# Substitutions in a minibinder against a DUF4237 protein

The starting design is a 69-residue minibinder with three helices. It meets its target, a DUF4237 domain-containing protein from Eubacteriales, mainly through the end of helix 1 and the following loop.

Target sequence: MLGRLLSGKAIGTDELVVRDTKFLDADENIDWEKWAPNGGRVPGTIKENQTIPAGTIIDRYGSQWGKYTSPAGVPYEQRALPYIENPNAYHKYEVLKPIDNVTISEIAPAFEQVGAGIQYELPNNIKKLKELDYIKEIK

Starting design: QSMEEIERELYRRLQRLFYNIERDASVRQMKAAKRQLKELEEKAEKYGFTELAERAKSLREMVAEDLSQ

Co-folded model of the target and the binder:
């Protein structure tokens, strides 16, 4: 299956594939606690209870159940993600109403990536914020 | 292993699954999380950890809804 999948490549799929299986725990889940402790934050850079103003453009790689984003355009390696970069998993959003209770921090090195980007931890996941008209997906 | 320790271990597994979902689980990892949440729910019910079972069920249903879209 794996060899056939790689040879046929799931072109157009939004699947996130780990770069190295060592990033997984015994249950094959990403071991975030081991590789990206403190929620991936650089400790001296954490600012809680921030507001992201309307008009801000943010992005992420991943499902609408996630709440970790960045200012749009942060280079991939600065996000310190465990995955092979997949453009089909990339989503960009415009903030329509101010979003309060955001935690902003620098991204620590993790998963053998340099980090140093900025992450916005939203107060709710993407799905909920879209339902409440706080954000809309853009191209 | 005490009942308290078993409950703590199951809560840690729930927290890890929830965090992985919030970070950015792939479709494959979401399907695996759904299965693991069902197993966790059943184990919590077996031990009488009602609140833990309810939390695991709620999260599994949210994951299932996301996967169906």
């Amino acid at each position: 299956m794996l060899g056939r999948l790689l040879s046929g490549k799931a072109i157009g799929t939004d699947e996130l594939v780990v770069r190295d299986t060592k990033f997984l725990d015994a249950d094959e889940n990403i071991d975030w606690e081991k590789w990206a402790p403190n929620g991936g934050r650089v400790p001296g850079t954490i600012k809680e209870n921030q507001t992201i103003p309307a008009g801000t453009i943010i992005d992420r790689y991943g499902s609408q159940w996630g709440k970790y984003t960045s200012p749009a355009g942060v280079p991939y390696e600065q996000r310190a993600l465990p995955y092979i970069e997949n453009p089909n998993a990339y989503h960009k959003y415009e903030v329509l109403k101010p979003i309060d209770n955001v935690t902003i921090s620098e991204i620590a090195p993790a998963f053998e990536q340099v980090g140093a980007g900025i992450q916005y931890e939203l107060p709710n996941n993407i799905k909920k914020l879209k339902e409440l008209d706080y954000i809309k997906e853009i191209k | 292993q005490s009942m308290e320790e078993i409950e703590r271990e199951l809560y840690r597994r729930l927290q890890r699954l929830f965090y992985n979902i919030e970070r950015d689980a792939s479709v494959r990892q979401m399907k695996a999380a759904k299965r693991q949440l069902k197993e966790l729910e059943e184990k919590a019910e077996k031990y009488g950890f009602t609140e833990l079972a309810e939390r695991a069920k709620s999260l599994r249903e949210m994951v299932a809804e996301d996967l169906s879209q």

Binder Tyr19, Asn20 and Arg23 gather around target Trp32, while binder Ile21, Met30, Met62 and Asp66 lie against target Trp65. Binder Arg16, Glu22 and Asp24 form salt bridges with target Glu33, Lys67 and Arg60, respectively. All structures and binding effects here are computed, not measured. Each candidate is made from the working design, the best so far, which changes only when a candidate betters it.

1. Glu22Tyr replaces a helix 1 glutamate that holds target Lys67 through packing, a salt bridge and a backbone hydrogen bond. This variant is predicted to bind far less tightly than the working design. No reliable pose emerges, so lost charge pairing and added bulk are only possible causes.

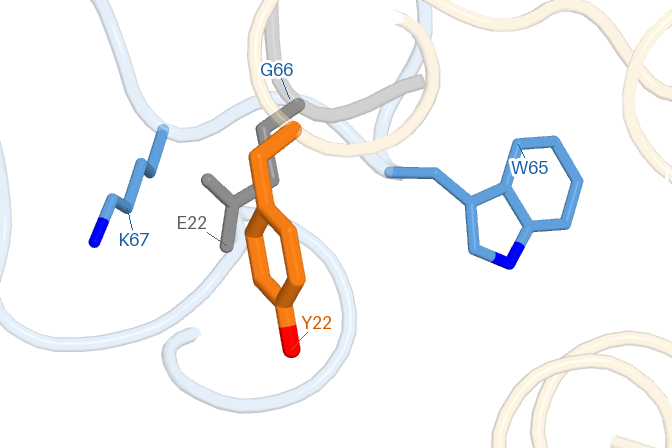
Glu22Tyr, with the old side chain gray, the new one orange, and target Trp65, Gly66 and Lys67 blue. These views use one predicted model apiece and draw its polar contacts as dashes; the discussion ignores those that don't recur across predictions.

2. Gln15Lys changes a helix 1 residue with no steady target contact. When it is introduced, predicted binding improves, and it is kept. Lys15 also lacks a steady partner, but the pose shifts, bringing binder Tyr19 against target Glu33, Ala36 and Gly39. The added positive charge may suit this acidic region, though no direct contact explains the gain.

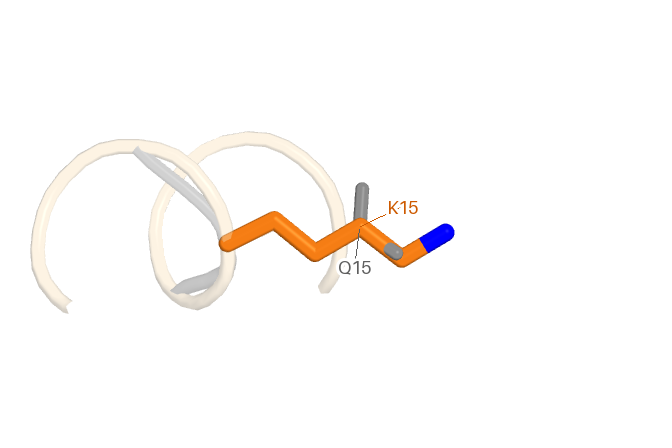
Gln15Lys, with the old binder laid onto the new pose and no target residue close enough to draw.

3. Ala33Ile enlarges a helix 2 residue that has no lasting contact with the target. Modelled binding with it improves, and it is carried forward. Ile33 only grazes target Asn29, but the binder shifts and its Arg16 regains a salt bridge to target Glu33, lost in the previous step. The benefit may come from this reseating.

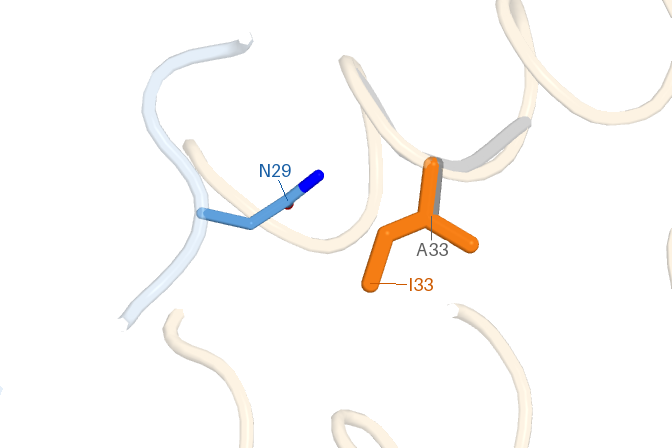
Ala33Ile beside target Asn29, with the old binder laid onto the new pose.

4. Ala32Glu alters a helix 2 alanine that brushes target Asp27. Compared with the working design, it produces much looser predicted binding. Glu32 finds no steady partner, and binder Arg16 loses a salt bridge to target Asp31. A carboxylate is probably repelled by this acidic target loop.

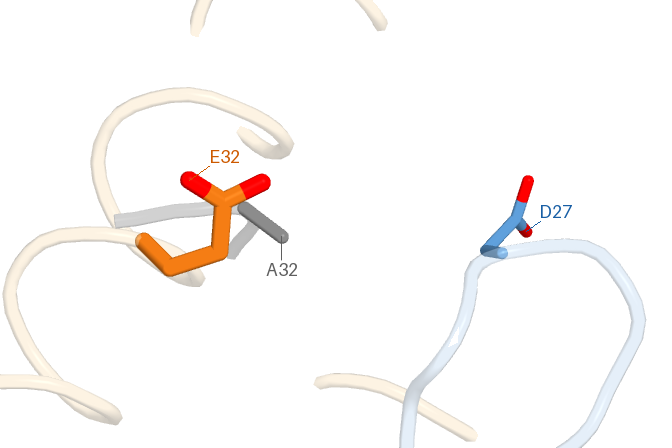
Ala32Glu beside target Asp27.

5. Glu22Thr and Gln29Ile replace the partner of target Lys67 and a helix 2 glutamine that rests on target Ile30 and hydrogen-bonds to target Tyr83. Engineered into the working design, they greatly loosen computed binding. Thr22 keeps the backbone bond and packing but not the salt bridge, and Ile29 makes no steady contact. Either loss could be responsible.

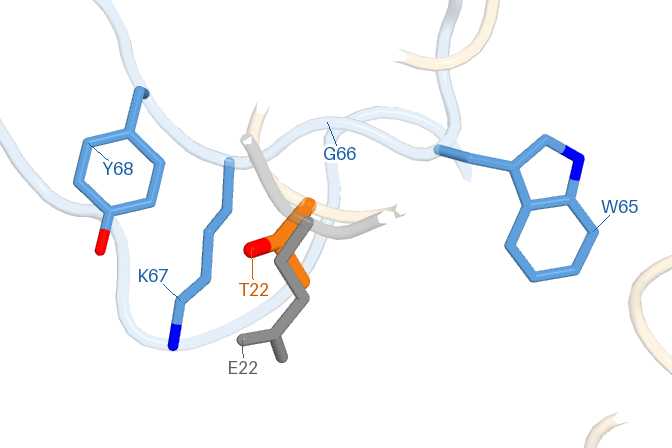
Glu22Thr beside target Trp65, Gly66, Lys67 and Tyr68.

6. Arg23Lys changes a helix 1 arginine that lies against target Trp32 and Tyr68 and bonds to the backbone of target Gly39. With it in the binder, predicted affinity falls. Lys23 keeps these contacts, which suggests that arginine's flat guanidinium group fits the aromatic rings better than an amine does.

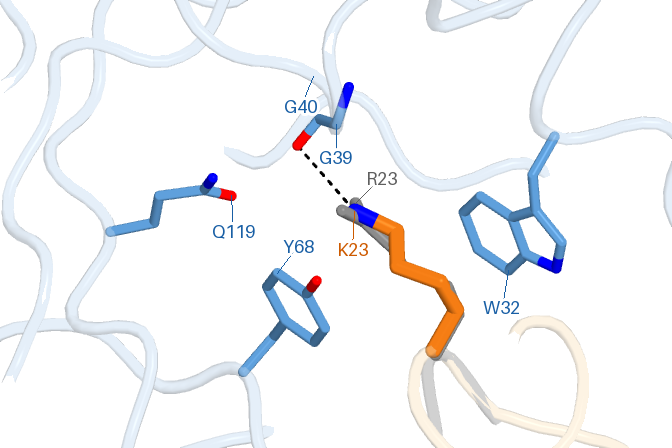
Arg23Lys among target Trp32, Gly39 and Tyr68.

7. Gln29Glu and Met30Tyr alter helix 2, where the glutamine contacts target Ile30 and Tyr83 and the methionine skims target Trp65. This variant is expected to bind less tightly than the working design. Glu29 contacts target Asn29 and Ile30 but gives up Tyr83, while binder Tyr30 hydrogen-bonds to target Ser63. The costs of charge and bulk cannot be separated here.

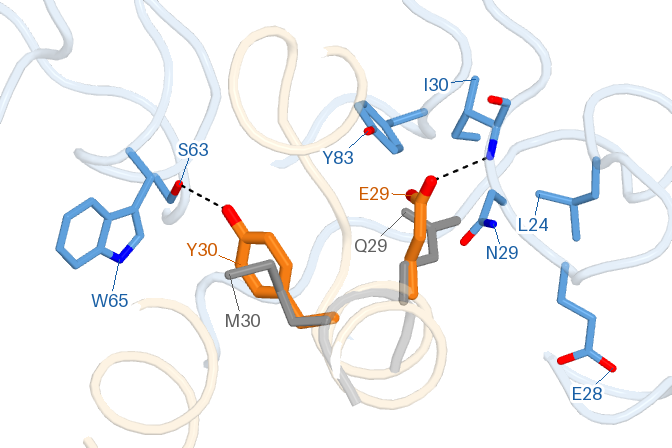
Gln29Glu and Met30Tyr with target Asn29, Ile30, Ser63, Trp65 and Tyr83.

8. Tyr19Ile and Asp24Ser replace a helix 1 tyrosine resting on target Trp32 and a loop aspartate that pairs with target Arg60 and contacts target Leu16, Gly62, Ser63 and Tyr83. When both are introduced, predicted binding improves, and both are kept. In a shifted pose, Ile19 lies against target Trp32 and Glu33, while Ser24 bonds through its backbone to target Arg60 and Ser63 and touches Trp65. Binder Arg13 and Lys15 gain salt bridges to target Asp27 and Glu33 as binder Arg16 loses those to Asp31 and Glu33. The smaller serine may let the loop settle closer, but neither substitution can be credited alone.

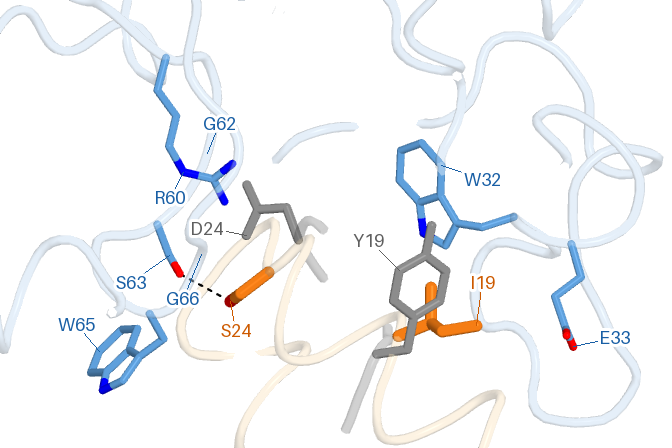
Tyr19Ile and Asp24Ser with target Trp32, Glu33, Arg60, Ser63 and Trp65.

9. Met30Glu puts a charge where methionine now packs against target Trp65. Predicted binding with it worsens sharply. Glu30 still meets the ring and hydrogen-bonds to target Ser63, but the pose shifts and binder Ser24 loses its backbone bonds to target Arg60 and Ser63. Partly burying a carboxylate probably costs more than the new bond returns.

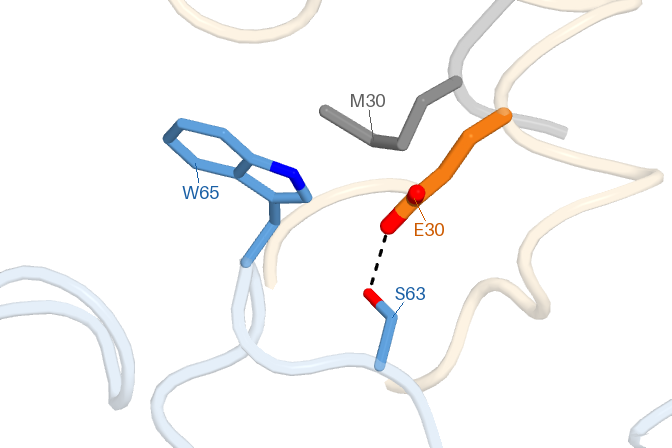
Met30Glu beside target Ser63 and Trp65.

10. Met30Ile places a branched side chain at the same contact with target Trp65. Compared with the working design, it produces roughly equivalent modelled binding, so methionine stays. Ile30 also lies against the indole, suggesting that nonpolar contact matters more here than exact shape.

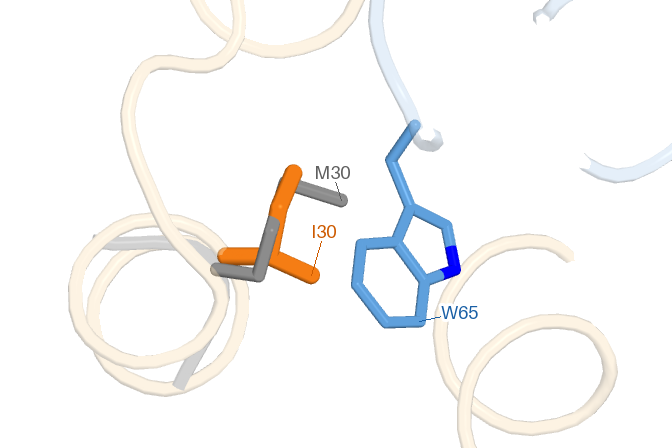
Met30Ile beside target Trp65.

11. Arg23Val and Ser24Leu replace the arginine against target Trp32 and Tyr68 and the serine bonded to target Arg60 and Ser63. Built into the working design, they loosen predicted binding severely. The complex cannot be placed with confidence. Valine may be too short and leucine too bulky, but their effects are not separated.

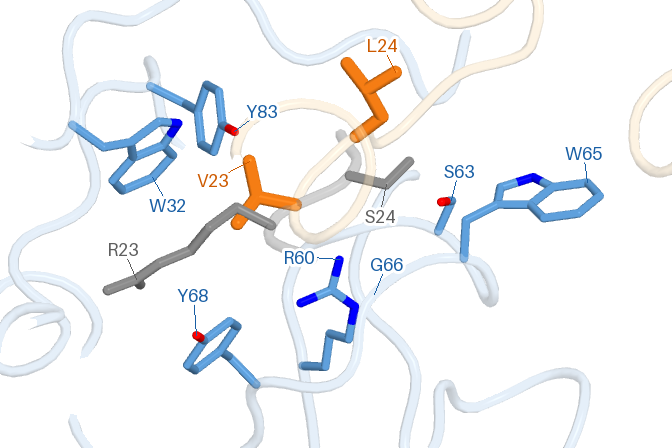
Arg23Val and Ser24Leu with target Trp32, Arg60, Ser63, Trp65 and Tyr68.

12. Asn20Thr changes a helix 1 asparagine that touches target Asn29 and hydrogen-bonds to target Trp32 and the Ile30 backbone. With it in the binder, computed affinity falls steeply. Thr20 only brushes those residues. It probably lacks the reach of the amide, which can donate and accept hydrogen bonds through separate atoms.

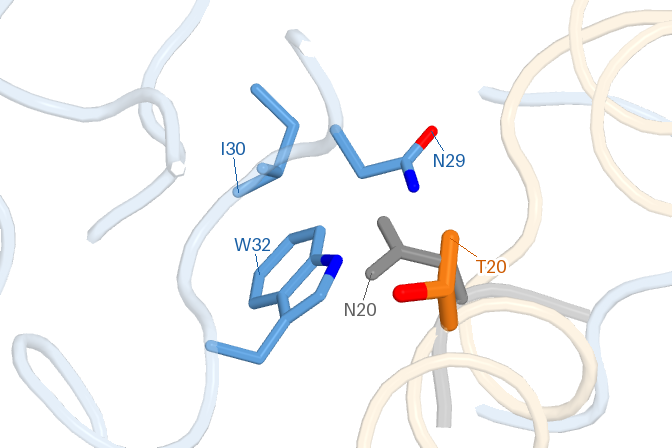
Asn20Thr beside target Asn29, Ile30 and Trp32.

13. Ser26Ile replaces a loop serine in light contact with target Glu15 and Ser63. This variant is predicted to bind far less tightly than the working design. The binder takes a different pose, in which Ile26 has no steady contact. Serine may support a loop shape that a branched side chain disturbs.

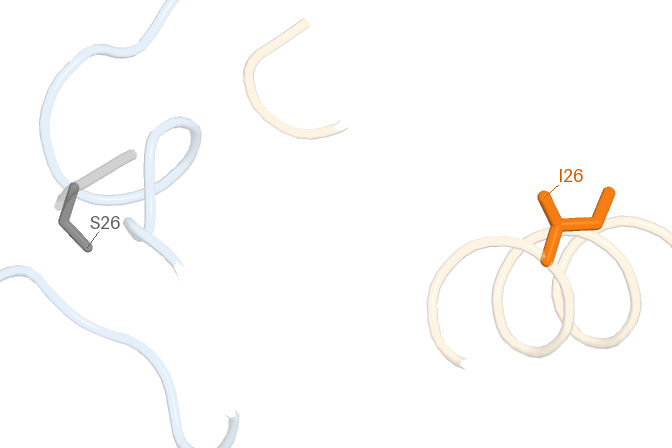
Ser26Ile, with the old binder laid onto the new pose and no target residue close enough to draw.

14. Asp66Asn removes the charge from a helix 3 residue lying against target Trp65. When it is introduced, predicted binding holds about steady, and aspartate stays. The similarly sized Asn66 keeps the contact, so the charge seems to matter little.

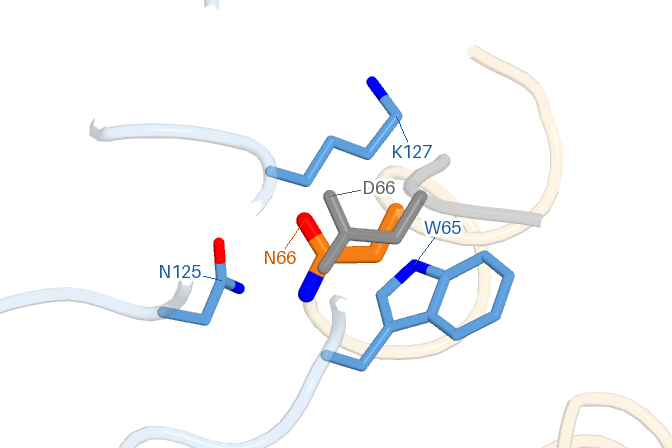
Asp66Asn with target Trp65, Asn125 and Lys127.

15. Ser24Asn enlarges the loop residue that bonds to target Arg60 and Ser63 and touches Trp65. Modelled binding with it worsens. Asn24 keeps these partners, but the backbone-to-backbone pairing with Ser63 is no longer seen, and binder Leu67 leaves target Trp65. The larger side chain may hold the loop slightly out of place.

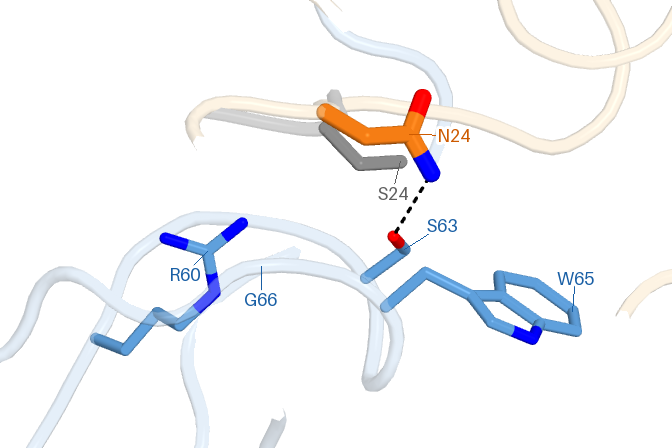
Ser24Asn among target Arg60, Ser63, Trp65 and Gly66.

16. Asp66His puts a ring where aspartate meets target Trp65. Compared with the working design, it produces looser predicted binding. His66 still touches the tryptophan, but binder Leu67 no longer does, and binder Asn20 and Gln36 lose packing elsewhere. Since asparagine is tolerated, bulk is a likelier cause than lost charge.

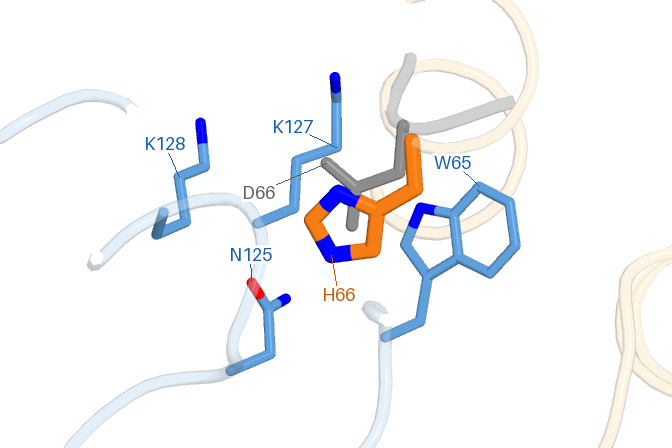
Asp66His with target Trp65, Asn125, Lys127 and Lys128.

17. Ala25Asp and Met30Tyr replace a loop alanine on target Leu16 and the methionine on target Trp65. Engineered into the working design, they loosen computed binding. Both contacts persist, and Asp25 adds a salt bridge to target Arg4 and packing against target Tyr83. The contacts do not explain the decline; Tyr30 also appears in candidate 7 but is not tested alone.

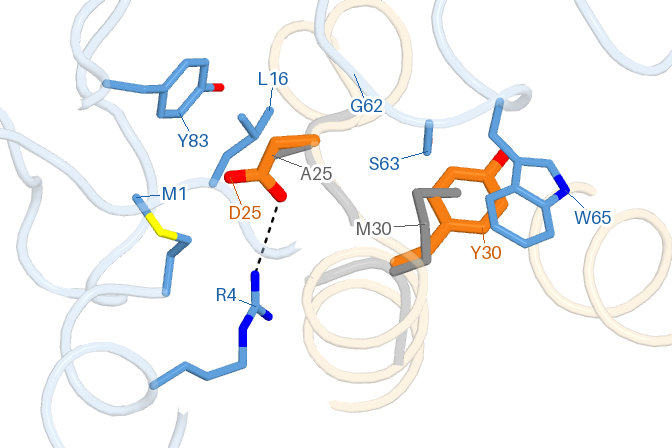
Ala25Asp and Met30Tyr with target Arg4, Leu16, Trp65 and Tyr83.

18. Ile19Lys changes the helix 1 residue lying against target Trp32 and Glu33. With it in the binder, predicted affinity roughly holds, and isoleucine stays. Lys19 retains only the Trp32 contact, where its hydrocarbon stem probably stands in for isoleucine.

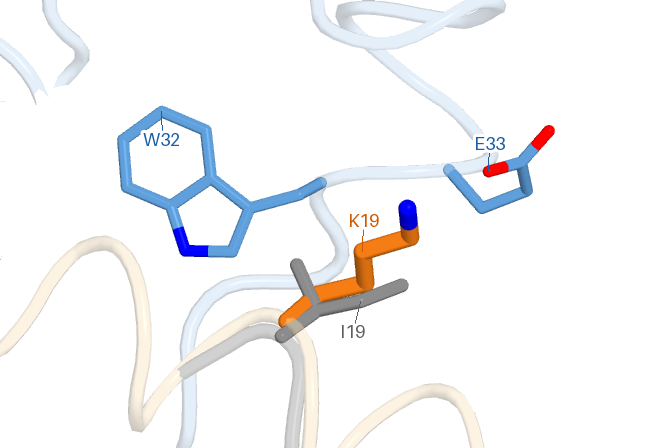
Ile19Lys beside target Trp32 and Glu33.

19. Ser26Tyr replaces the loop serine that skims target Glu15 and Ser63. This variant is expected to bind less tightly than the working design. Tyr26 packs against target Glu15, but that apparently does not make up for losing a small residue in the loop.

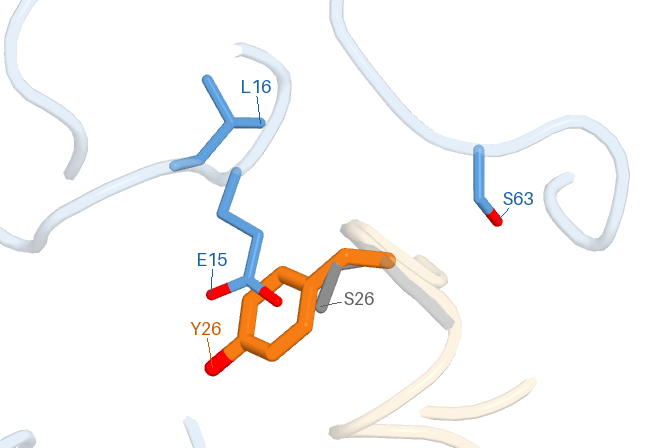
Ser26Tyr with target Glu15, Leu16 and Ser63.

The best design overall is candidate 8, carrying Gln15Lys, Tyr19Ile, Asp24Ser and Ala33Ile. It is predicted to bind far better than the starting design, and its interface is modelled with confidence.

Final design: QSMEEIERELYRRLKRLFINIERSASVRQMKAIKRQLKELEEKAEKYGFTELAERAKSLREMVAEDLSQ

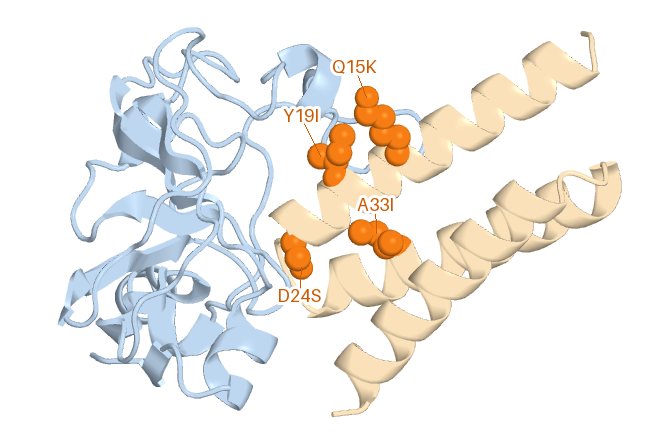
The final complex, with the target pale blue, the binder pale orange and side chains that differ from the start as orange spheres.

The predictions favor an interface carried by the end of binder helix 1 and its loop: an amide at 20 for target Ile30 and Trp32, glutamate at 22 for target Lys67, and arginine at 23 against target Trp32 and Tyr68. Serine does best among the residues tried at binder positions 24 and 26. Against target Trp65, the binder does well with methionine or isoleucine at 30 and aspartate or asparagine at 66. Binder position 19 accepts isoleucine or lysine, and 33 favors isoleucine over alanine. Basic residues at binder positions 13, 15 and 16 complement target Asp27, Glu33 and Asp25.

The predictions disfavor glutamate at binder positions 30 and 32, added bulk at 24, 26 and 66, and even modest changes at 20 and 23. An extra hydrogen bond or salt bridge does not by itself signal tighter predicted binding.